# A helical minibinder against a PadR-family regulator

A lone tyrosine stood out in the binding site, on a helical surface rich in leucine, isoleucine and methionine and dotted with charged residues. It belonged to the target, a transcription regulator PadR N-terminal domain-containing protein from the TACK group of archaea. The binder was a 94-residue miniprotein.

Target sequence: MNNSELVRIEWTMFRGMFRLLILSILERSMMKGYHILKVIRQLTGRKPSMSTIHDILTELENKKLIKSITTQTGEKYYQITDIGKRVLNDIRARYKSRIIDILNLVFG

Starting binder: DENETFLELFSKIGVDPVKIALDFFFLIRILFRRGMPERAQIVLNIFLDIVRADIEDDPEKRRRLRRLIREARGVSDEESLEEFFEKLIDLLRN

The two are predicted to dock like this:
Amino acid sequence: MNNSELVRIEWTMFRGMFRLLILSILERSMMKGYHILKVIRQLTGRKPSMSTIHDILTELENKKLIKSITTQTGEKYYQITDIGKRVLNDIRARYKSRIIDILNLVFG
Amino acid sequence: DENETFLELFSKIGVDPVKIALDFFFLIRILFRRGMPERAQIVLNIFLDIVRADIEDDPEKRRRLRRLIREARGVSDEESLEEFFEKLIDLLRN
């Protein structure tokens, strides 16, 4: 397997994970889109573009999992909704240990 | 609380069943390339259980999946894995 193929495999897996990471980040605190990107870069060591993050944020907002809030100074923040919290918590409660077991089998 | 399947929950965050299948395909392929076919079969069976739960209410898909589960026992390398996942992804789409 060459490096280009490995990068494609990792990127495919990380796109799904970015959705979960964004919901988890916003569960803790509302944030501007750029701050979300910085947290993802720090947590994953990957450097997704802002346009990639913005596309995901738009999709999550269209699905009503997050909402945008504009402050008095015109700054736009994203916040997780009750629907988003419920979906995230359902995934954690039902599949956390299974996901950990799979990752241990593959990378352990 | 558990009225939604794994695949239904992930569809809600924008990850469709075919993308999840591709993720599992790549994880299982890593295990074959590392020379760990027993672990590869374990992860394959985990994904088959996820699919089974998703199609439980569809008798035709249950019959097709039962056939695929028997074929899964013969998945022993990267080539047979690719052939198997083509059939499994077709089941998820149709």

Every structure and binding outcome described here was computed, and none was measured. At each step, substitutions were made in the best binder so far, called the template, and the variant was compared with it.

Step 1. The binder's second helix received L to D at position 27 and L to M at position 31. L27 had rested against target M13, V106 and F107, and L31 against V106. In short, the pair likely made binding far worse. No reliable bound arrangement emerged. A carboxylate is costly to bury among nonpolar groups, which made D27 the likelier cause, although it was not tested alone.

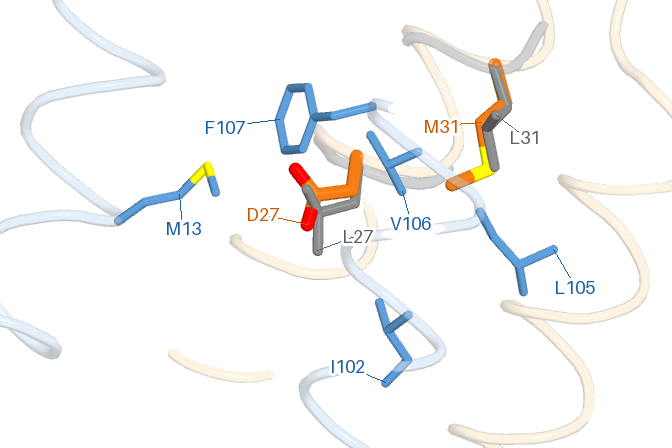
L to D at position 27 and L to M at position 31, overlaid on the template's pose near target M13, V106 and F107, with old side chains gray, new ones orange and target residues blue. The close-ups each come from a single predicted structure, whose polar contacts are dashed; the text follows the consensus of the predictions, so the two can differ.

Step 2. The first helix received F to L at position 10 and I to E at position 13. F10 had touched target I91, while I13 had lain against L20, L65 and I91 and made a backbone hydrogen bond to R19. Modeling suggested that the binder lost much of its affinity. It could not be placed with confidence, plausibly because glutamate brought charge into a hydrophobic pocket while leucine filled less space than the ring.

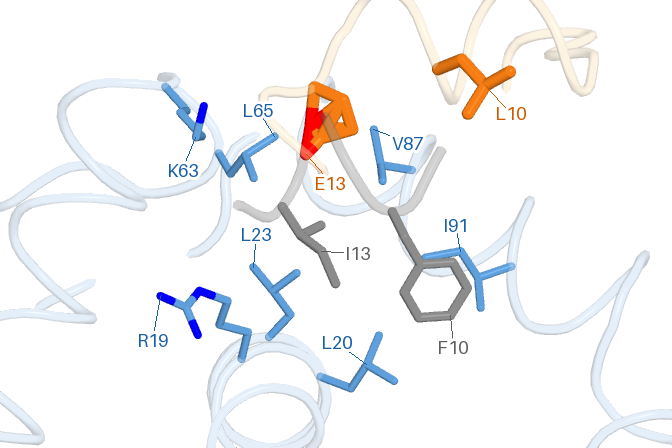
I to E at position 13 and F to L at position 10, overlaid on the template's pose near target R19, L20, L65 and I91.

Step 3. The same helix received F to L at position 6 and L to A at position 9. F6 had met target Y95 through packing and a backbone hydrogen bond, and L9 had sat among D90, I91, R94 and Y95. The prediction read as a large loss for binding. The complex was poorly defined, perhaps because two smaller side chains left this target helix underpacked.

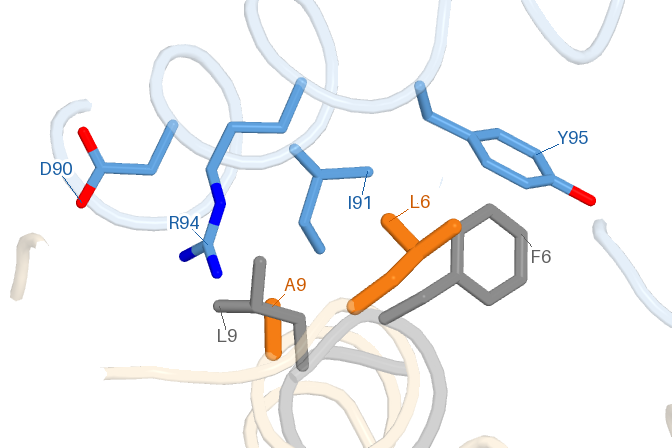
L to A at position 9 and F to L at position 6, with target D90, I91, R94 and Y95.

Step 4. L to K at position 9 was combined with R to L at position 33. L9 had contacted target D90, I91, R94 and Y95, and R33, in the second helix, had touched M1. If tested, the variant would be expected to fall far behind the template. No dependable binding mode was found. Lysine might have paired with target D90, but its charge probably suited neither I91 nor R94; a cost at position 33 also remained possible.

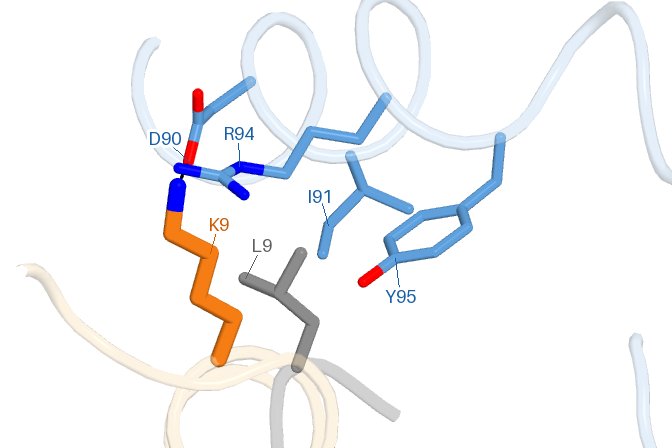
L to K at position 9, with target D90, I91, R94 and Y95.

Step 5. The substitutions were E to P at position 2, V to I at position 15 and E to M at position 82. In the loops, E2 had grazed target R94, and V15 had grazed G16 and R19; E82, in the fifth helix, had no lasting partner. The predicted effect on affinity was beneficial, and the variant became the template. P2 made a backbone hydrogen bond to target R94, I15 settled against G16, and M82 against M1. Binder K19 also reached target T12 and binder F25 reached M1 and I9, while binder R29 lost its salt bridge to E5. Broader nonpolar contact probably helped, though no single substitution could be credited.

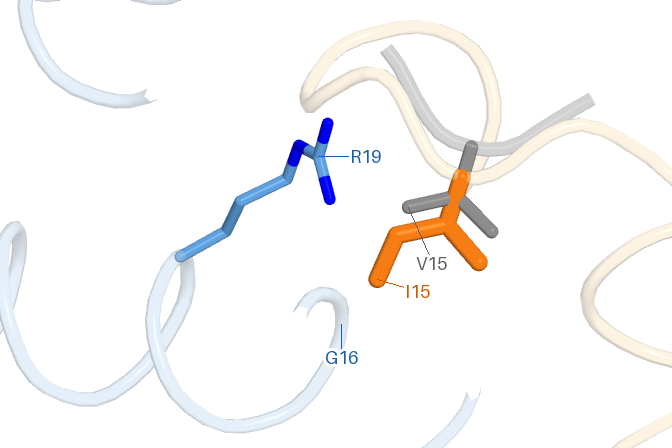
V to I at position 15, with target G16 and R19.

Step 6. I to E at position 13 came with I to Q at position 15 and F to I at position 25. I13 had occupied the target's L20, L65 and I91 pocket, I15 had covered G16, and F25 had met M1 and I9. In this variant, the binder's modeled hold on the target was far weaker. Its placement was uncertain. Glutamate in the pocket was again a suspect, though the other changes also removed nonpolar surface.

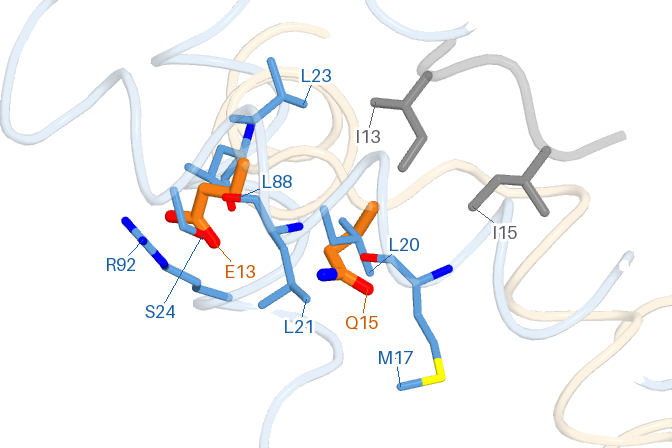
I to E at position 13 and I to Q at position 15, overlaid on the template's pose with target residues including M17, L20, L23 and L88.

Step 7. The second helix received K to T at position 19 and L to Y at position 22. K19 had touched target T12 and lain near the similarly charged R19, while L22 had only brushed I9. The verdict was likely better binding, and both substitutions were carried forward. Neither new residue made a persistent contact, and the links from binder P2, F26 and R29 to target R94, E10 and L6, respectively, disappeared. New contacts thus did not explain the gain, but relief of repulsion from target R19 may have.

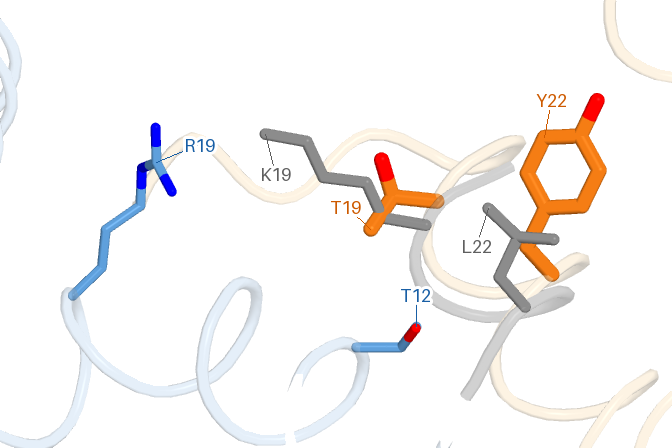
K to T at position 19 and L to Y at position 22, with target T12 and R19.

Step 8. The substitutions were F to T at position 6, I to M at position 13 and G to W at position 14. F6 had lain on target Y95, and I13 among L20, L23, L65, V87 and I91; G14, in the following loop, had skimmed R19, E59 and K63. Modeling suggested a steep fall in affinity. With no trustworthy complex to inspect, lost packing at Y95, a poorer pocket fit and crowding by tryptophan were all plausible causes.

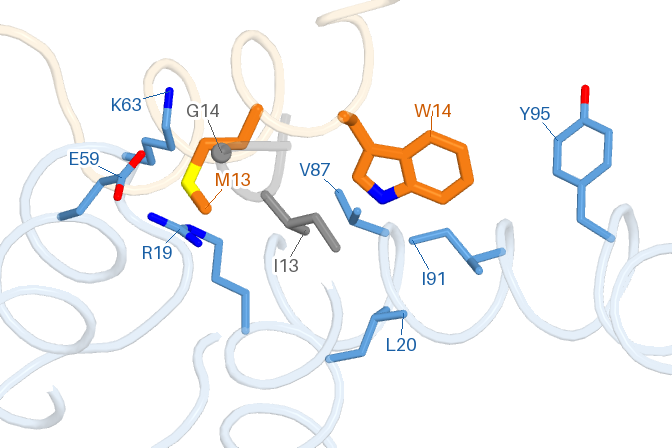
I to M at position 13 and G to W at position 14, overlaid on the template's pose near target R19, L20, E59 and K63.

Step 9. E to K at position 4 accompanied K to I at position 12 and L to M at position 27. E4 had made a backbone hydrogen bond to target R94 and sat near the like charge of D90, K12 had touched V87, and L27 had met V106 and F107. The computed result amounted to a loss for binding. K4 kept the hydrogen bond, I12 added target L65, and binder D1 gained a backbone hydrogen bond to D90. M27, however, exchanged target F107 for I102, which may have outweighed those additions.

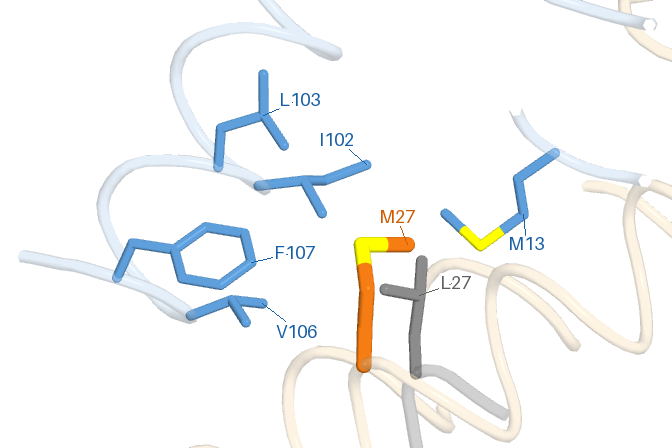
L to M at position 27, with target I102, V106 and F107.

Step 10. F to L at position 10 was paired with L to F at position 31. The old residues had contacted target I91 and V106, respectively. In an experiment, this variant would be predicted to trail the template by a wide margin. No convincing bound structure resulted. Both positions stayed hydrophobic, which suggested that size and shape mattered at one or both.

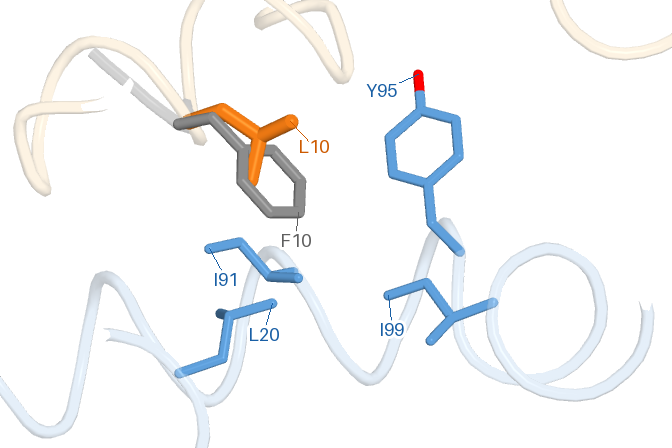
F to L at position 10, with target L20, I91, Y95 and I99.

Step 11. F to K at position 6 was paired with F to Y at position 26. F6 had leaned on target Y95, and F26, in the second helix, had made glancing contact with I9. The predicted effect on affinity was strongly detrimental. The binder's position was unresolved. A charge may have been a poor replacement for the ring beside Y95, although the new hydroxyl at position 26 could also have contributed.

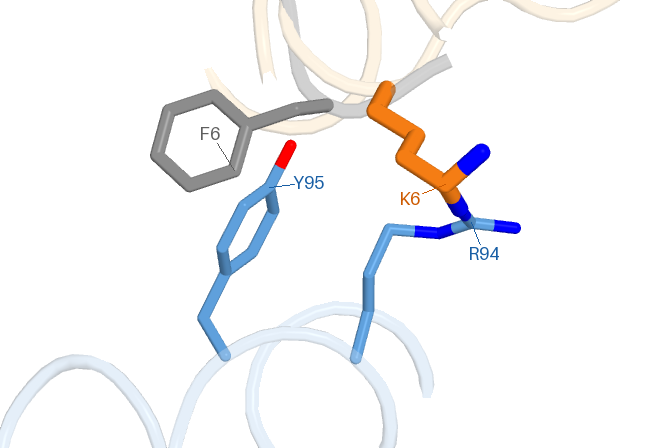
F to K at position 6, with target R94 and Y95.

Step 12. F to M at position 6 was made alone, replacing the ring that lay against target Y95. The binder's computed hold on the target was essentially unchanged, and the template was retained. M6 preserved both the packing and the backbone hydrogen bond, and binder F10 now also reached Y95. An aromatic ring was apparently dispensable here when a long, flexible, nonpolar side chain took its place.

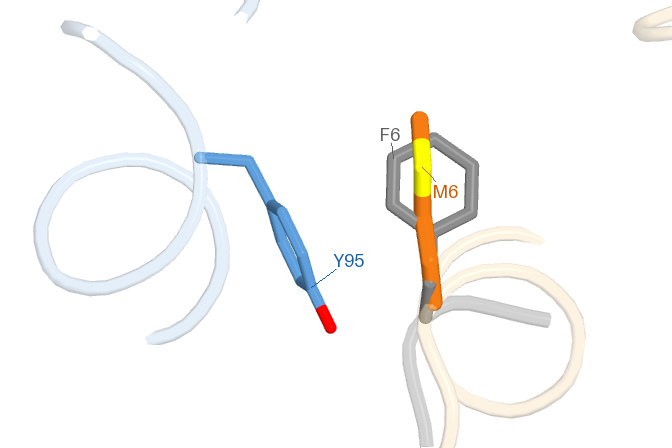
F to M at position 6, with target Y95.

Step 13. I to M at position 13 came with G to Q at position 14. I13 had filled the pocket of target L20, L23, L65, V87 and I91, and G14 had lightly touched R19, E59 and K63. Put briefly, binding was likely far worse. The model offered no secure placement. The pocket may have preferred branched isoleucine, or the loop may have needed glycine's backbone freedom; as in step 8, the two could not be separated.

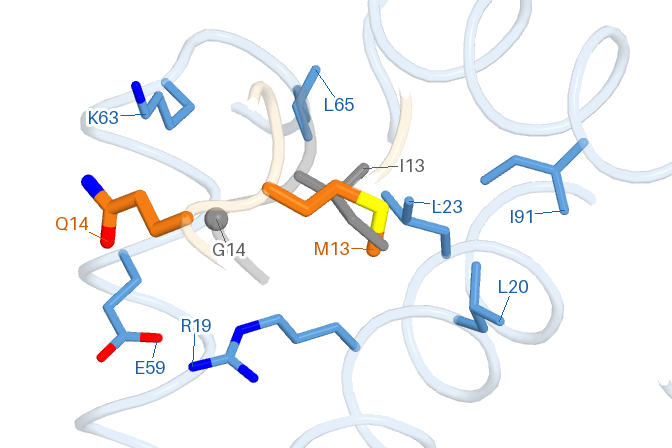
I to M at position 13 and G to Q at position 14, with target R19, L20, L23, K63 and L65.

Step 14. The sole substitution was D to M at position 23, in the second helix, where aspartate had scarcely reached target M13. Modeling suggested a large gain in affinity, and the variant became the template. M23 nestled against target M13, G16 and M17. Binder E4 gained a salt bridge to target R94, binder I15 met R19, and the backbone hydrogen bond to R19 passed from binder I13 to G14. Methionine probably filled the hollow that the target's glycine left between two methionines, while sparing the cost of desolvating a carboxylate.

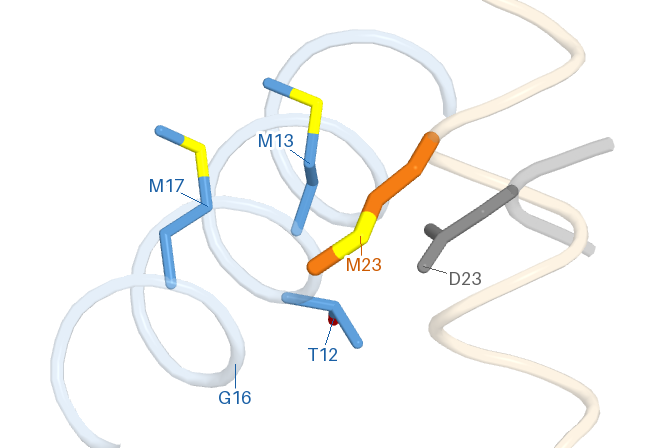
D to M at position 23, with target T12, M13, G16 and M17.

Step 15. The second helix received R to Q at position 29 and R to M at position 34. R29 had brushed target L6, and R34 had hydrogen-bonded to the backbone of V106 and G108. On the computed evidence, this was a setback for binding. Q29 had no stable partner and M34 only grazed V106. Binder R39 lost its bond to target G108, and binder F25 and M82 left L6, although binder L27 gained L103. Methionine's inability to donate side-chain hydrogen bonds to the target's C-terminus was a likely factor.

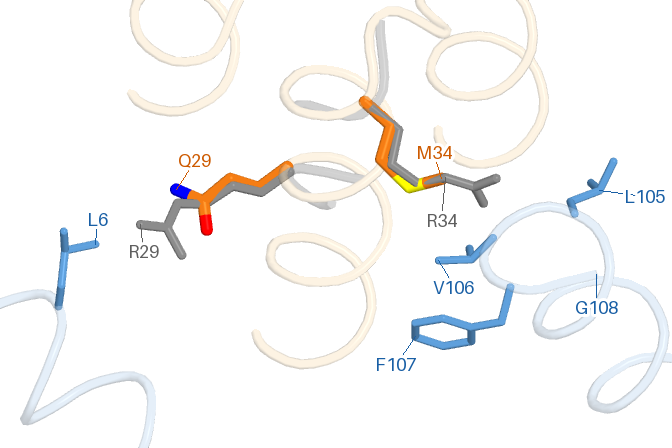
R to M at position 34 and R to Q at position 29, with target L6, V106 and G108.

Step 16. L to V at position 27 was combined with I to M at position 46. L27 had pressed against target V106 and F107, and I46, in the third helix, against I102. If measured, the variant would be expected to come out far behind the template. M46 still met I102, but V27 only skimmed I102 and V106. Binder I30 lost target V106 and F107, and binder R34 lost its bond to G108. Valine was probably too short to support this cluster.

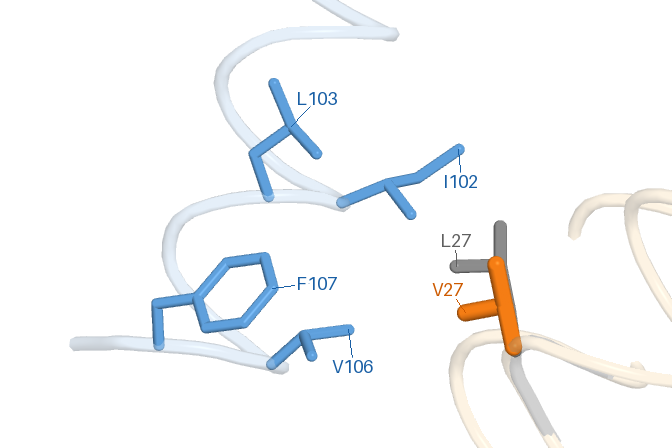
L to V at position 27, with target I102, L103, V106 and F107.

Step 17. The substitutions were D to N at position 1, K to R at position 12 and L to F at position 31. D1 had made a backbone hydrogen bond to target R94, K12 had touched V87, and L31 had touched V106. The expected effect on affinity was severely detrimental. N1 kept the bond, R12 traded V87 for a salt bridge to D90, and F31 added L105. Yet binder L27, R34 and R39 lost contacts with target F107, G108 and L105, respectively. The bulkier ring may have displaced the target's C-terminal end, a reading consistent with step 10.

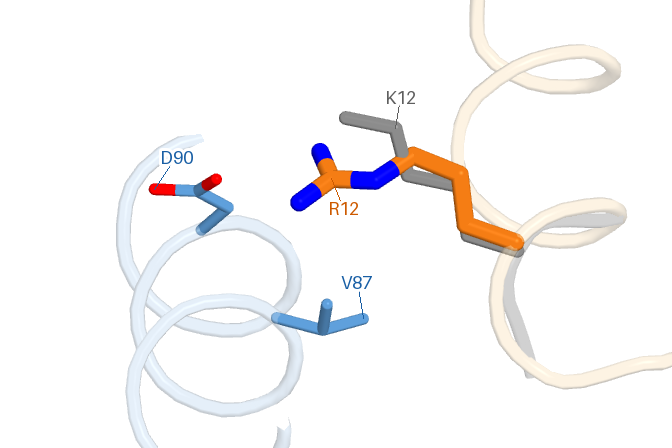
K to R at position 12, with target V87 and D90.

The best design was the template from step 14, which was predicted to bind far better than the starting binder, through a confidently modeled interface. It carried P2, I15 and M82 from step 5, T19 and Y22 from step 7, and M23.

Final binder: DPNETFLELFSKIGIDPVTIAYMFFFLIRILFRRGMPERAQIVLNIFLDIVRADIEDDPEKRRRLRRLIREARGVSDEESLMEFFEKLIDLLRN

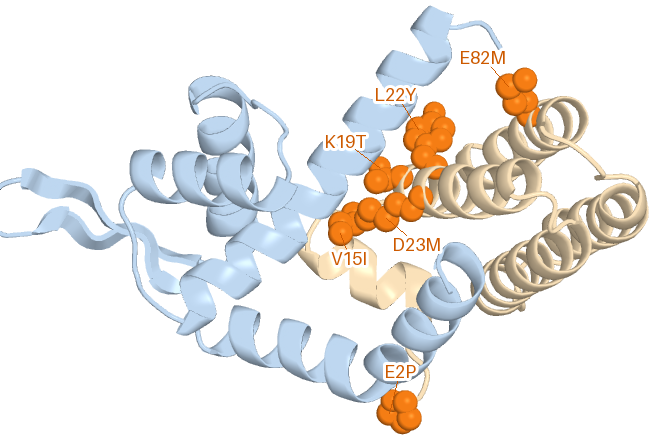
The whole final complex, with the target pale blue, the binder pale orange and the side chains that differ from the start as orange spheres.

The predictions favored closely fitted nonpolar side chains on three parts of the target. At the first, binder F6, L9 and F10 covered target I91 and Y95, while I13, followed by G14, filled the pocket around target L20 and L65; methionine served about equally at position 6. At the second, binder M23 covered target M13, G16 and M17, the only gain traced to a single substitution, with binder I15, Y22, F26 and M82 extending the contact. At the third, binder L27, I30 and L31 gathered around target V106 and F107, while binder R34 and R39 hydrogen-bonded to the nearby backbone.

The predictions also favored a neutral residue at binder position 19, near target R19. They disfavored variants with charge at positions 6, 9, 13 or 27, smaller side chains at 9, 10 or 27, methionine at 13 together with loss of G14, a ring at 31, or loss of arginine at 34. Those preferences were inferred from combined substitutions, so each remained less certain than the case for methionine at position 23.